# A nanobody against an ArsR-family regulator

A tyrosine on one of the target's helices marks this site, with acidic residues nearby, a hydrophobic patch to one side and a lysine-rich stretch beyond. The target is a bacterial regulatory protein of the ArsR family from Pseudomonadota, and the binder is a nanobody (VHH). All complexes here are models, and every binding outcome is a prediction drawn from them rather than a measurement.

Target sequence: MSEKTTHPSVEEIELSAVLAALVDAKRRYIVQEFLKLEKGTERHCSAFNLNLSKATTSHHFRKLREAGLISQTDLGNRSVATLRYDDIEQRFPGLLALIANEDNDGVTS

Starting binder: EVQLVESGGGLVQTGDSLRLSCAASGSIFSLSNVAWFRQAPGKQRELVARVFSQGGTLYADFAKVRFTISRDTAKQTVYLQMSSLRPEDTAVYYCAVDSSNDYYWGQGTQVTVSS

Numbering is sequential along each chain, not by an antibody scheme. Each step mutates the reference, the best binder so far, and is compared with it.

## Around the target's Tyr85

Step 1 is N33Y+T57D+L58M. In CDR1, Asn33 hydrogen-bonds to target Tyr85 and Glu89. In CDR2, the Thr57 backbone bonds to target Asn101, and Leu58 rests on target Leu35, Lys36 and Ala100. The binder bearing these mutations is predicted to engage the target less tightly than the reference does. Tyr33 lies against target Lys39 and Tyr85 without hydrogen bonding, Asp57 keeps the backbone bond, and Met58 leaves Lys36. Binder Ser53 picks up Glu89, but binder Asp98 loses Tyr85 and Asp61 loses its salt bridge to Lys36. These polar losses probably matter, though no single mutation can be blamed.

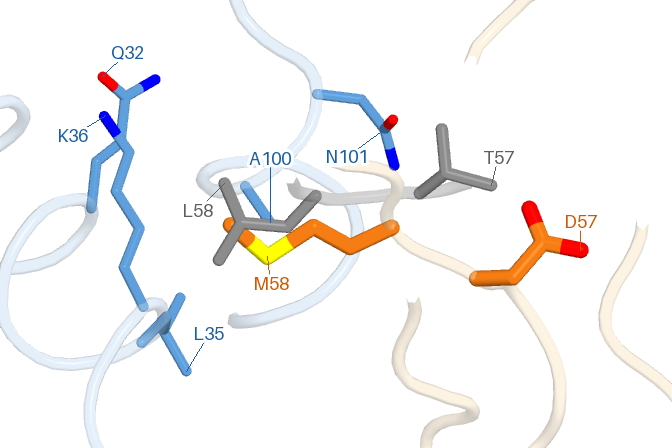
L58M and T57D near target Leu35, Lys36, Ala100 and Asn101, with old side chains gray, new ones orange and target residues blue. Each close-up shows one of several predicted models, with close polar atoms joined by dashes; a bond that most other predictions lack is treated as absent in the text.

Step 2, D98G, removes a CDR3 side chain that hydrogen-bonds to and presses against target Tyr85. The mutant should bind far less avidly than the reference. No reliable pose emerges. Glycine offers no carboxylate for the tyrosine hydroxyl and may also loosen the loop.

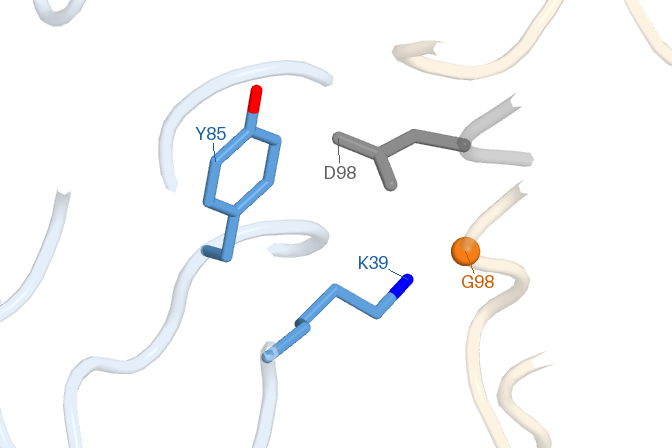
D98G beside target Lys39 and Tyr85.

Step 3, D98I, replaces the same partner of Tyr85 with a branched hydrocarbon. Should it be adopted, the target is expected to be held much more weakly. The pose is again uncertain. Bulk evidently cannot stand in for aspartate, which suggests that the hydrogen bond or the charge is what counts.

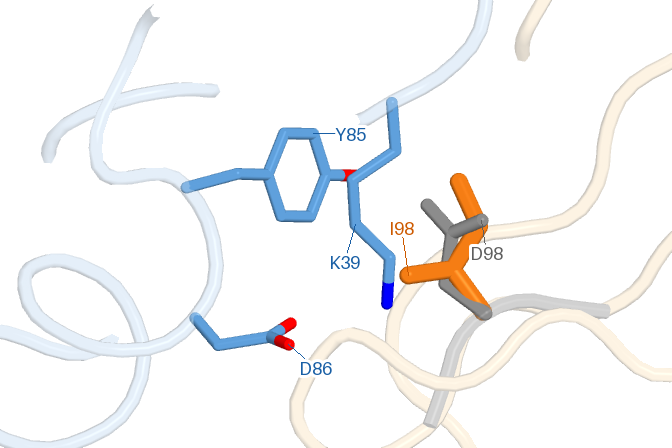
D98I laid onto the reference pose, near target Lys39, Tyr85 and Asp86.

Step 4, N33W+Y103N, changes the asparagine bonded to Tyr85 and Glu89 and a CDR3 tyrosine resting on target Lys39. If it is introduced, the predicted verdict for binding is impairment. Trp33 spreads over target Leu35, Tyr85, Glu89 and Leu96, and Asn103 still meets Lys39. However, the hydrogen bonds from binder positions 33 and 98 disappear, and binder Phe52 loses Leu96. Extra packing seems a poor trade for this polar network.

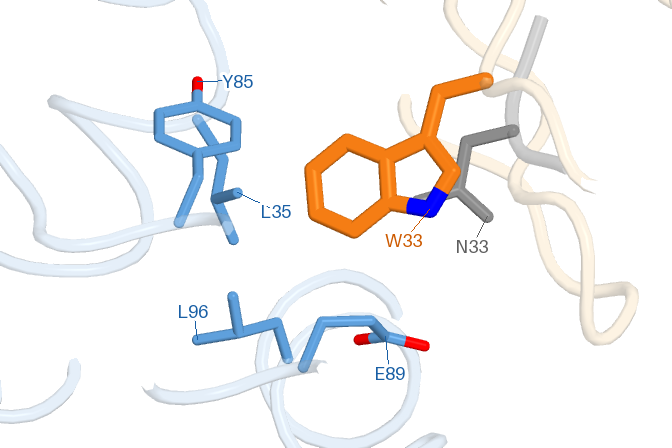
N33W among target Leu35, Tyr85, Glu89 and Leu96.

Step 5, N33P+S100D, alters Asn33 again, along with Ser100, which only grazes target Asp86. The modeled binder engages the target far less tightly than the reference does, and it has no dependable pose. Proline cannot donate hydrogen bonds, and the new aspartate may repel Asp86, so either could be responsible.

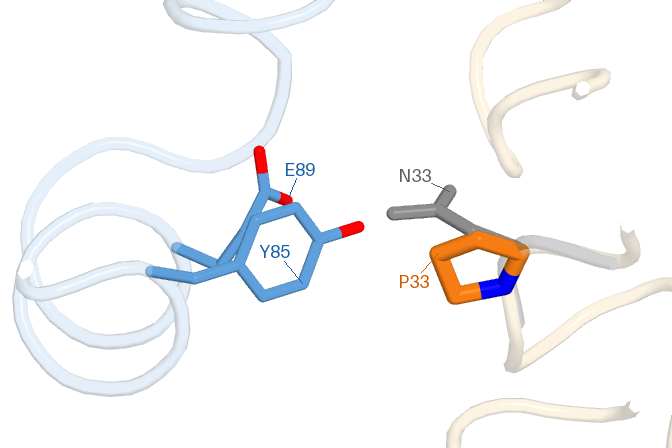
N33P beside target Tyr85 and Glu89.

## Along the target's Leu35 to Lys39 stretch and Asp86

Step 6 is L58I+Y59F+D98L. Leu58 covers target Leu35, Lys36 and Ala100, Tyr59 brushes Lys36, and Asp98 bonds to Tyr85. The mutant should bind much less avidly than the reference. Its placement is unresolved. Losing Asp98 could suffice, as in steps 2 and 3, so little is learned about the CDR2 mutations.

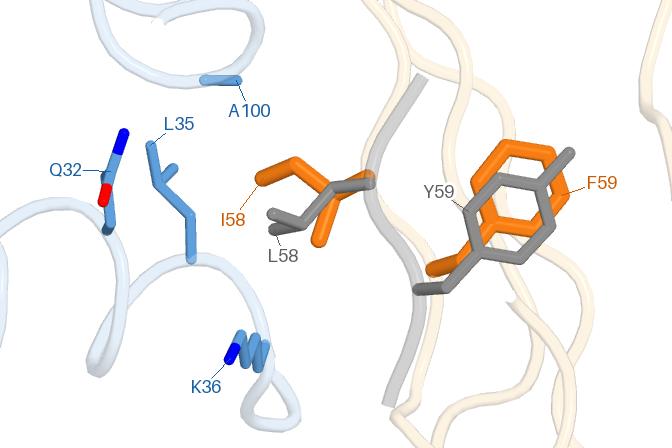
L58I and Y59F near target Gln32, Leu35, Lys36 and Ala100.

Step 7, Y103N, takes away only the ring lying on target Lys39. Should it be adopted, the target is predicted to be held about equally tightly. Asn103 hardly reaches Lys39, and binder Asp98 stops packing on Tyr85 but keeps its hydrogen bond. The ring appears dispensable in this design, which points to N33W as the main cost in step 4.

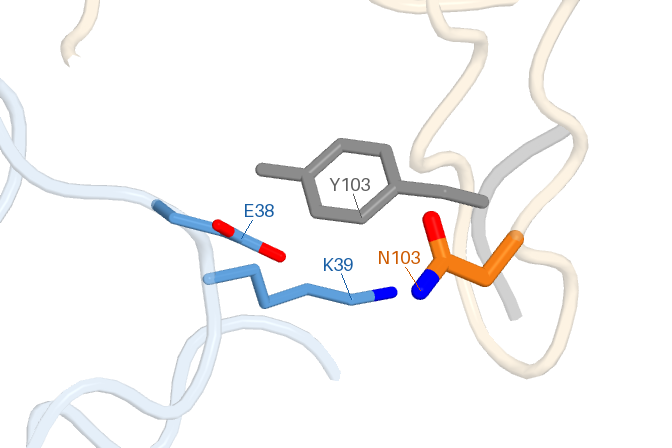
Y103N beside target Glu38 and Lys39.

Step 8, N33D+Y103R, puts charges in place of the amide bonded to Tyr85 and Glu89 and the ring on Lys39. If it is introduced, the computed verdict is severe impairment. No convincing complex forms. Binder Asp33 would face target Glu89, and binder Arg103 would face target Lys39, so repulsion is plausible at either spot.

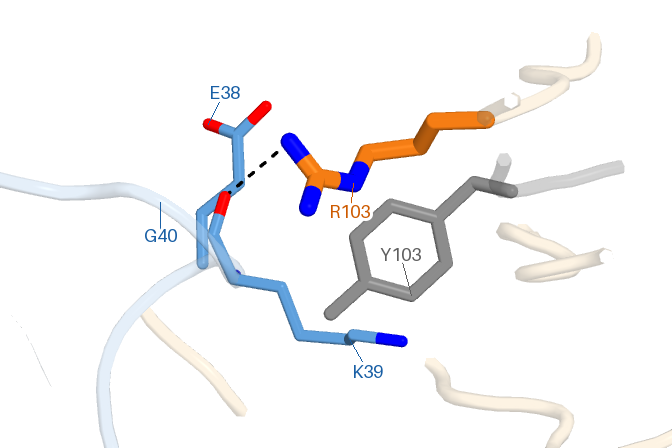
Y103R near target Glu38, Lys39 and Gly40.

Step 9, N101D, changes a CDR3 asparagine in faint contact with target Asp86. The binder bearing it is predicted to engage less tightly than the reference does. The contact stays faint and does not explain the loss, though like charges may repel at a distance.

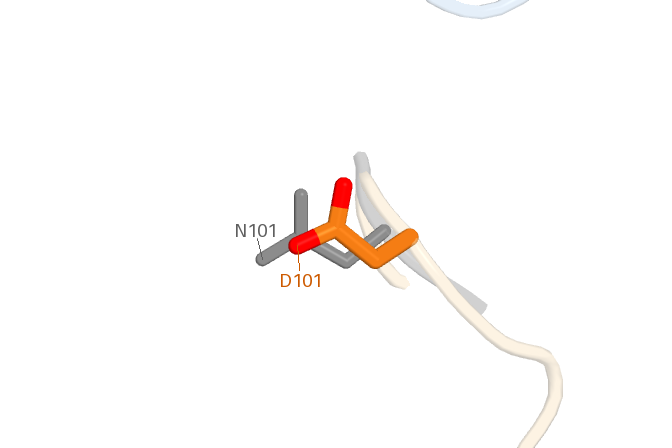
N101D, with no target residue close enough to be drawn.

Step 10, L58F+Y59D, replaces the leucine on target Leu35, Lys36 and Ala100 and the tyrosine skimming Lys36. The mutant should bind far less avidly than the reference. The model gives no trustworthy pose. Phenylalanine may crowd the contact, or losing Tyr59 may unsettle the nanobody itself.

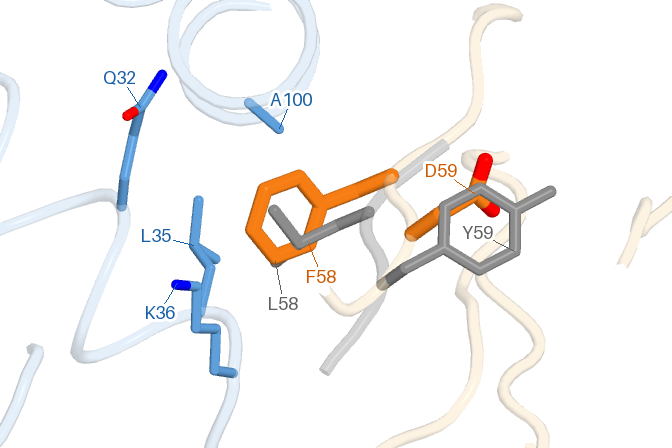
L58F and Y59D near target Gln32, Leu35, Lys36 and Ala100.

Step 11, S100I, swaps the serine at the fringe of target Asp86 for a hydrophobic residue. Should it be adopted, the target is expected to be held more tightly, and this mutant becomes the reference. Ile100 also scarcely meets Asp86, so contacts do not account for the gain. Its branched side chain might steady CDR3.

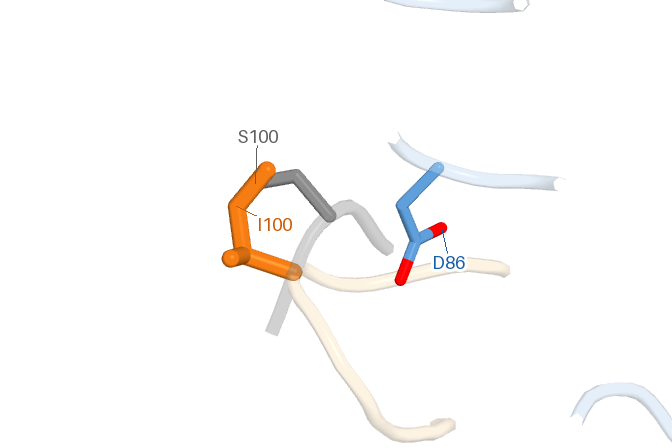
S100I beside target Asp86.

## CDR2 and the target's hydrophobic patch

Step 12 is G56F+L58V. Gly56 only just reaches target Asn101, while Leu58 sits on target Leu35, Lys36 and Ala100. If the pair is introduced, the predicted verdict is improvement, and both mutations join the reference. Phe56 lies on target Ala97, Leu98 and Asn101, and Val58 keeps Leu35 and Lys36 while giving up Ala100. Binder Leu47 gains target Leu37, and binder Phe52 gains Leu35. The ring probably buries more of the helix while the smaller valine lets its neighbors settle, but neither mutation is tested alone.

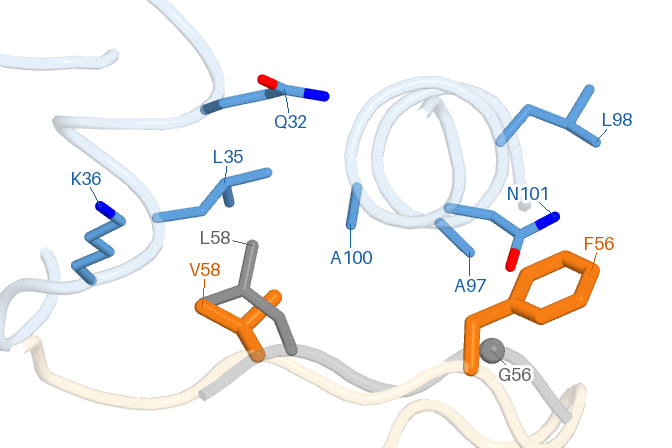
G56F and L58V against target Leu35, Lys36, Ala97, Leu98 and Asn101.

Step 13 is Q54L+V58I+Y103S. Gln54 brushes target Gly94 and Ala97, and Val58 rests on Leu35 and Lys36. In this reference, Tyr103 lies on target Glu38 and Lys39 and bonds to the Lys39 backbone. The modeled binder engages less tightly than the reference does. Leu54 stays marginal, Ser103 nearly loses touch with Lys39, and Ile58 trades Leu35 for target Gln32 and Ala100. CDR3 gains some packing, but binder Asn33 loses its bond to Glu89 and binder Leu47 leaves Leu37. The cost may be spread over these shifts.

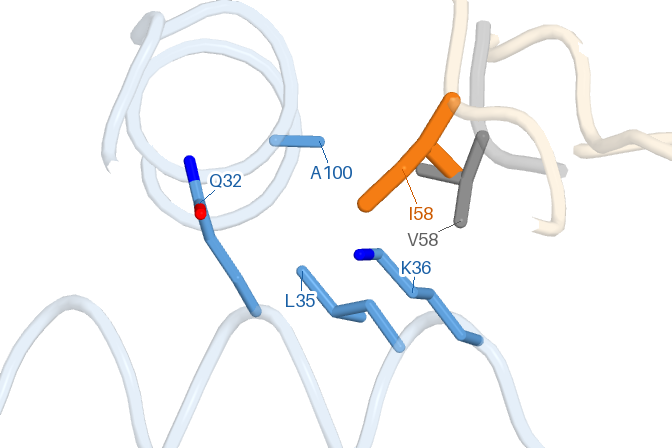
V58I near target Gln32, Leu35, Lys36 and Ala100.

## CDR1, CDR3 and the center of the site

Step 14, N33S, shortens the side chain bonded to target Tyr85 and Glu89. The mutant should bind far less avidly than the reference, and its pose cannot be pinned down. Serine is polar but probably too short to span these partners. This lone mutation is the clearest evidence that Asn33 itself matters.

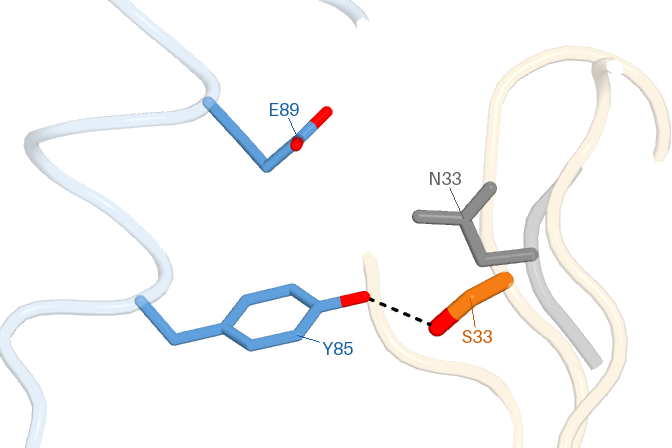
N33S beside target Tyr85 and Glu89.

Step 15 is N33Y+I100L+D102R. Asn33 bridges Tyr85 and Glu89, Ile100 grazes Asp86, and the Asp102 backbone bonds to target Lys39. Should these be adopted, the target is predicted to be held much more weakly. The binder docks differently. Tyr33 meets target Lys36, and Arg102 finds no lasting partner. Leu100 lies on target Leu37 and Phe48, with a backbone bond to target Glu33. Losing Asn33, reversing a charge near Lys39, or both may undo the original pose.

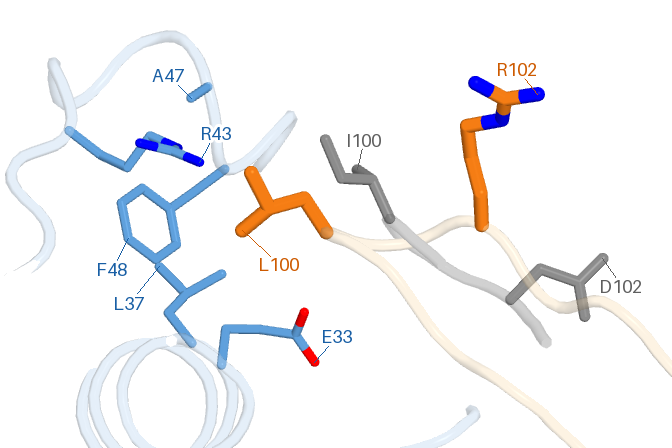
I100L and D102R, with the reference laid onto the new pose, near target Glu33, Leu37 and Phe48.

Step 16 is L31T+V34T+S99A. Leu31 and Val34 in CDR1 have no stable target contact, and Ser99 bonds to target Lys39 through its backbone. If the set is introduced, the computed verdict is improvement, and it becomes the reference. The threonines also stay clear of the target, Ala99 keeps the backbone bond, and binder Phe56 slips off target Leu98. The contacts leave the gain unexplained, although loop shape could contribute.

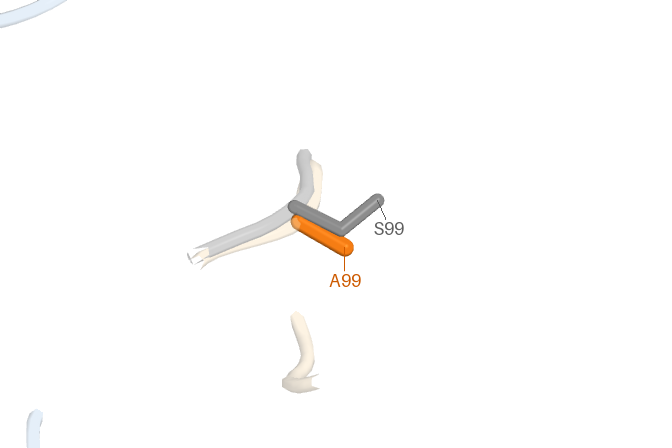
S99A, with no target residue close enough to be drawn.

Step 17 is F52Y+D102N. Phe52 nestles among target Leu35, Leu96, Ala97 and Ala100, and the Asp102 backbone bonds to Lys39. The binder bearing both is predicted to engage far less tightly than the reference does. No credible pose remains. A hydroxyl may fit badly in that hydrophobic patch, or the lost charge near Lys39 may matter.

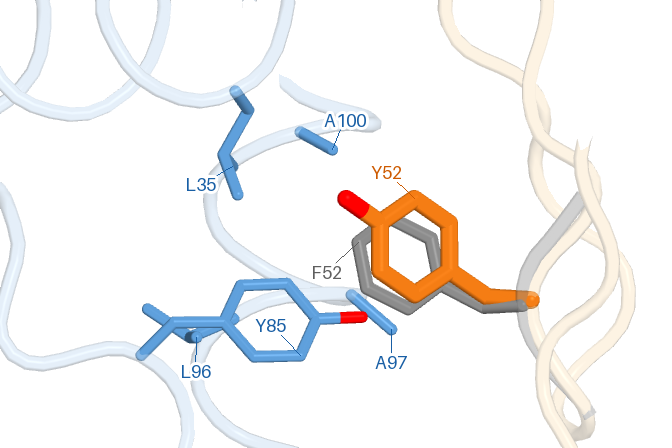
F52Y laid onto the reference pose, among target Leu35, Tyr85, Leu96, Ala97 and Ala100.

## What the target wants

The best design is the reference from step 16, carrying L31T+V34T+G56F+L58V+S99A+S100I. It is predicted to bind far better than the starting binder, with a confidently modeled interface.

Final binder: EVQLVESGGGLVQTGDSLRLSCAASGSIFSTSNTAWFRQAPGKQRELVARVFSQGFTVYADFAKVRFTISRDTAKQTVYLQMSSLRPEDTAVYYCAVDAINDYYWGQGTQVTVSS

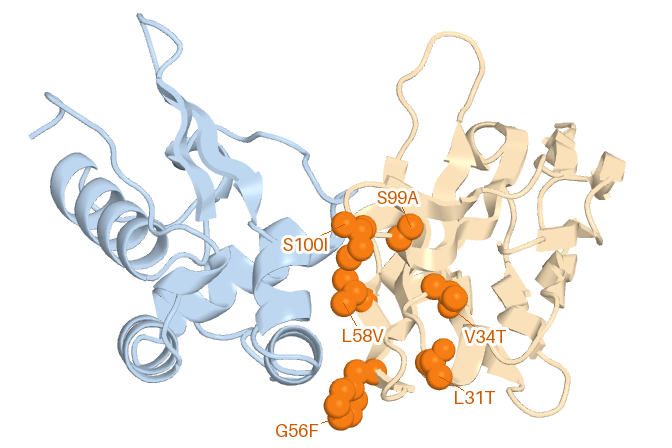
The final complex, with the target pale blue, the binder pale orange and the side chains that differ from the start as orange spheres.

The predictions favor a precise polar center: binder Asn33 bonded to target Tyr85 and Glu89, and binder Asp98 bonded to Tyr85. Every design that replaces either fares worse. Beside it, they favor hydrophobic CDR2 side chains, with Phe52 on the target's Leu35 and Leu96 patch and Phe56 on Ala97, paired with a compact Val58.

Along target Leu35 to Lys39, the favored design keeps salt bridges from binder Arg45 to Glu38 and binder Asp61 to Lys36, and bonds from binder Arg50 to the target backbone, though none of these binder residues is varied. CDR3 holds Lys39 largely through backbone hydrogen bonds. Isoleucine is preferred at binder position 100, and position 103 tolerates asparagine in the starting design.

The predictions argue against trading the central hydrogen bonds for bulk and against aspartate at binder position 101, near target Asp86. On the weaker evidence of combined mutations, they also discourage other acids facing Asp86 or Glu89, positive charge near Lys39, and a hydroxyl on binder Phe52.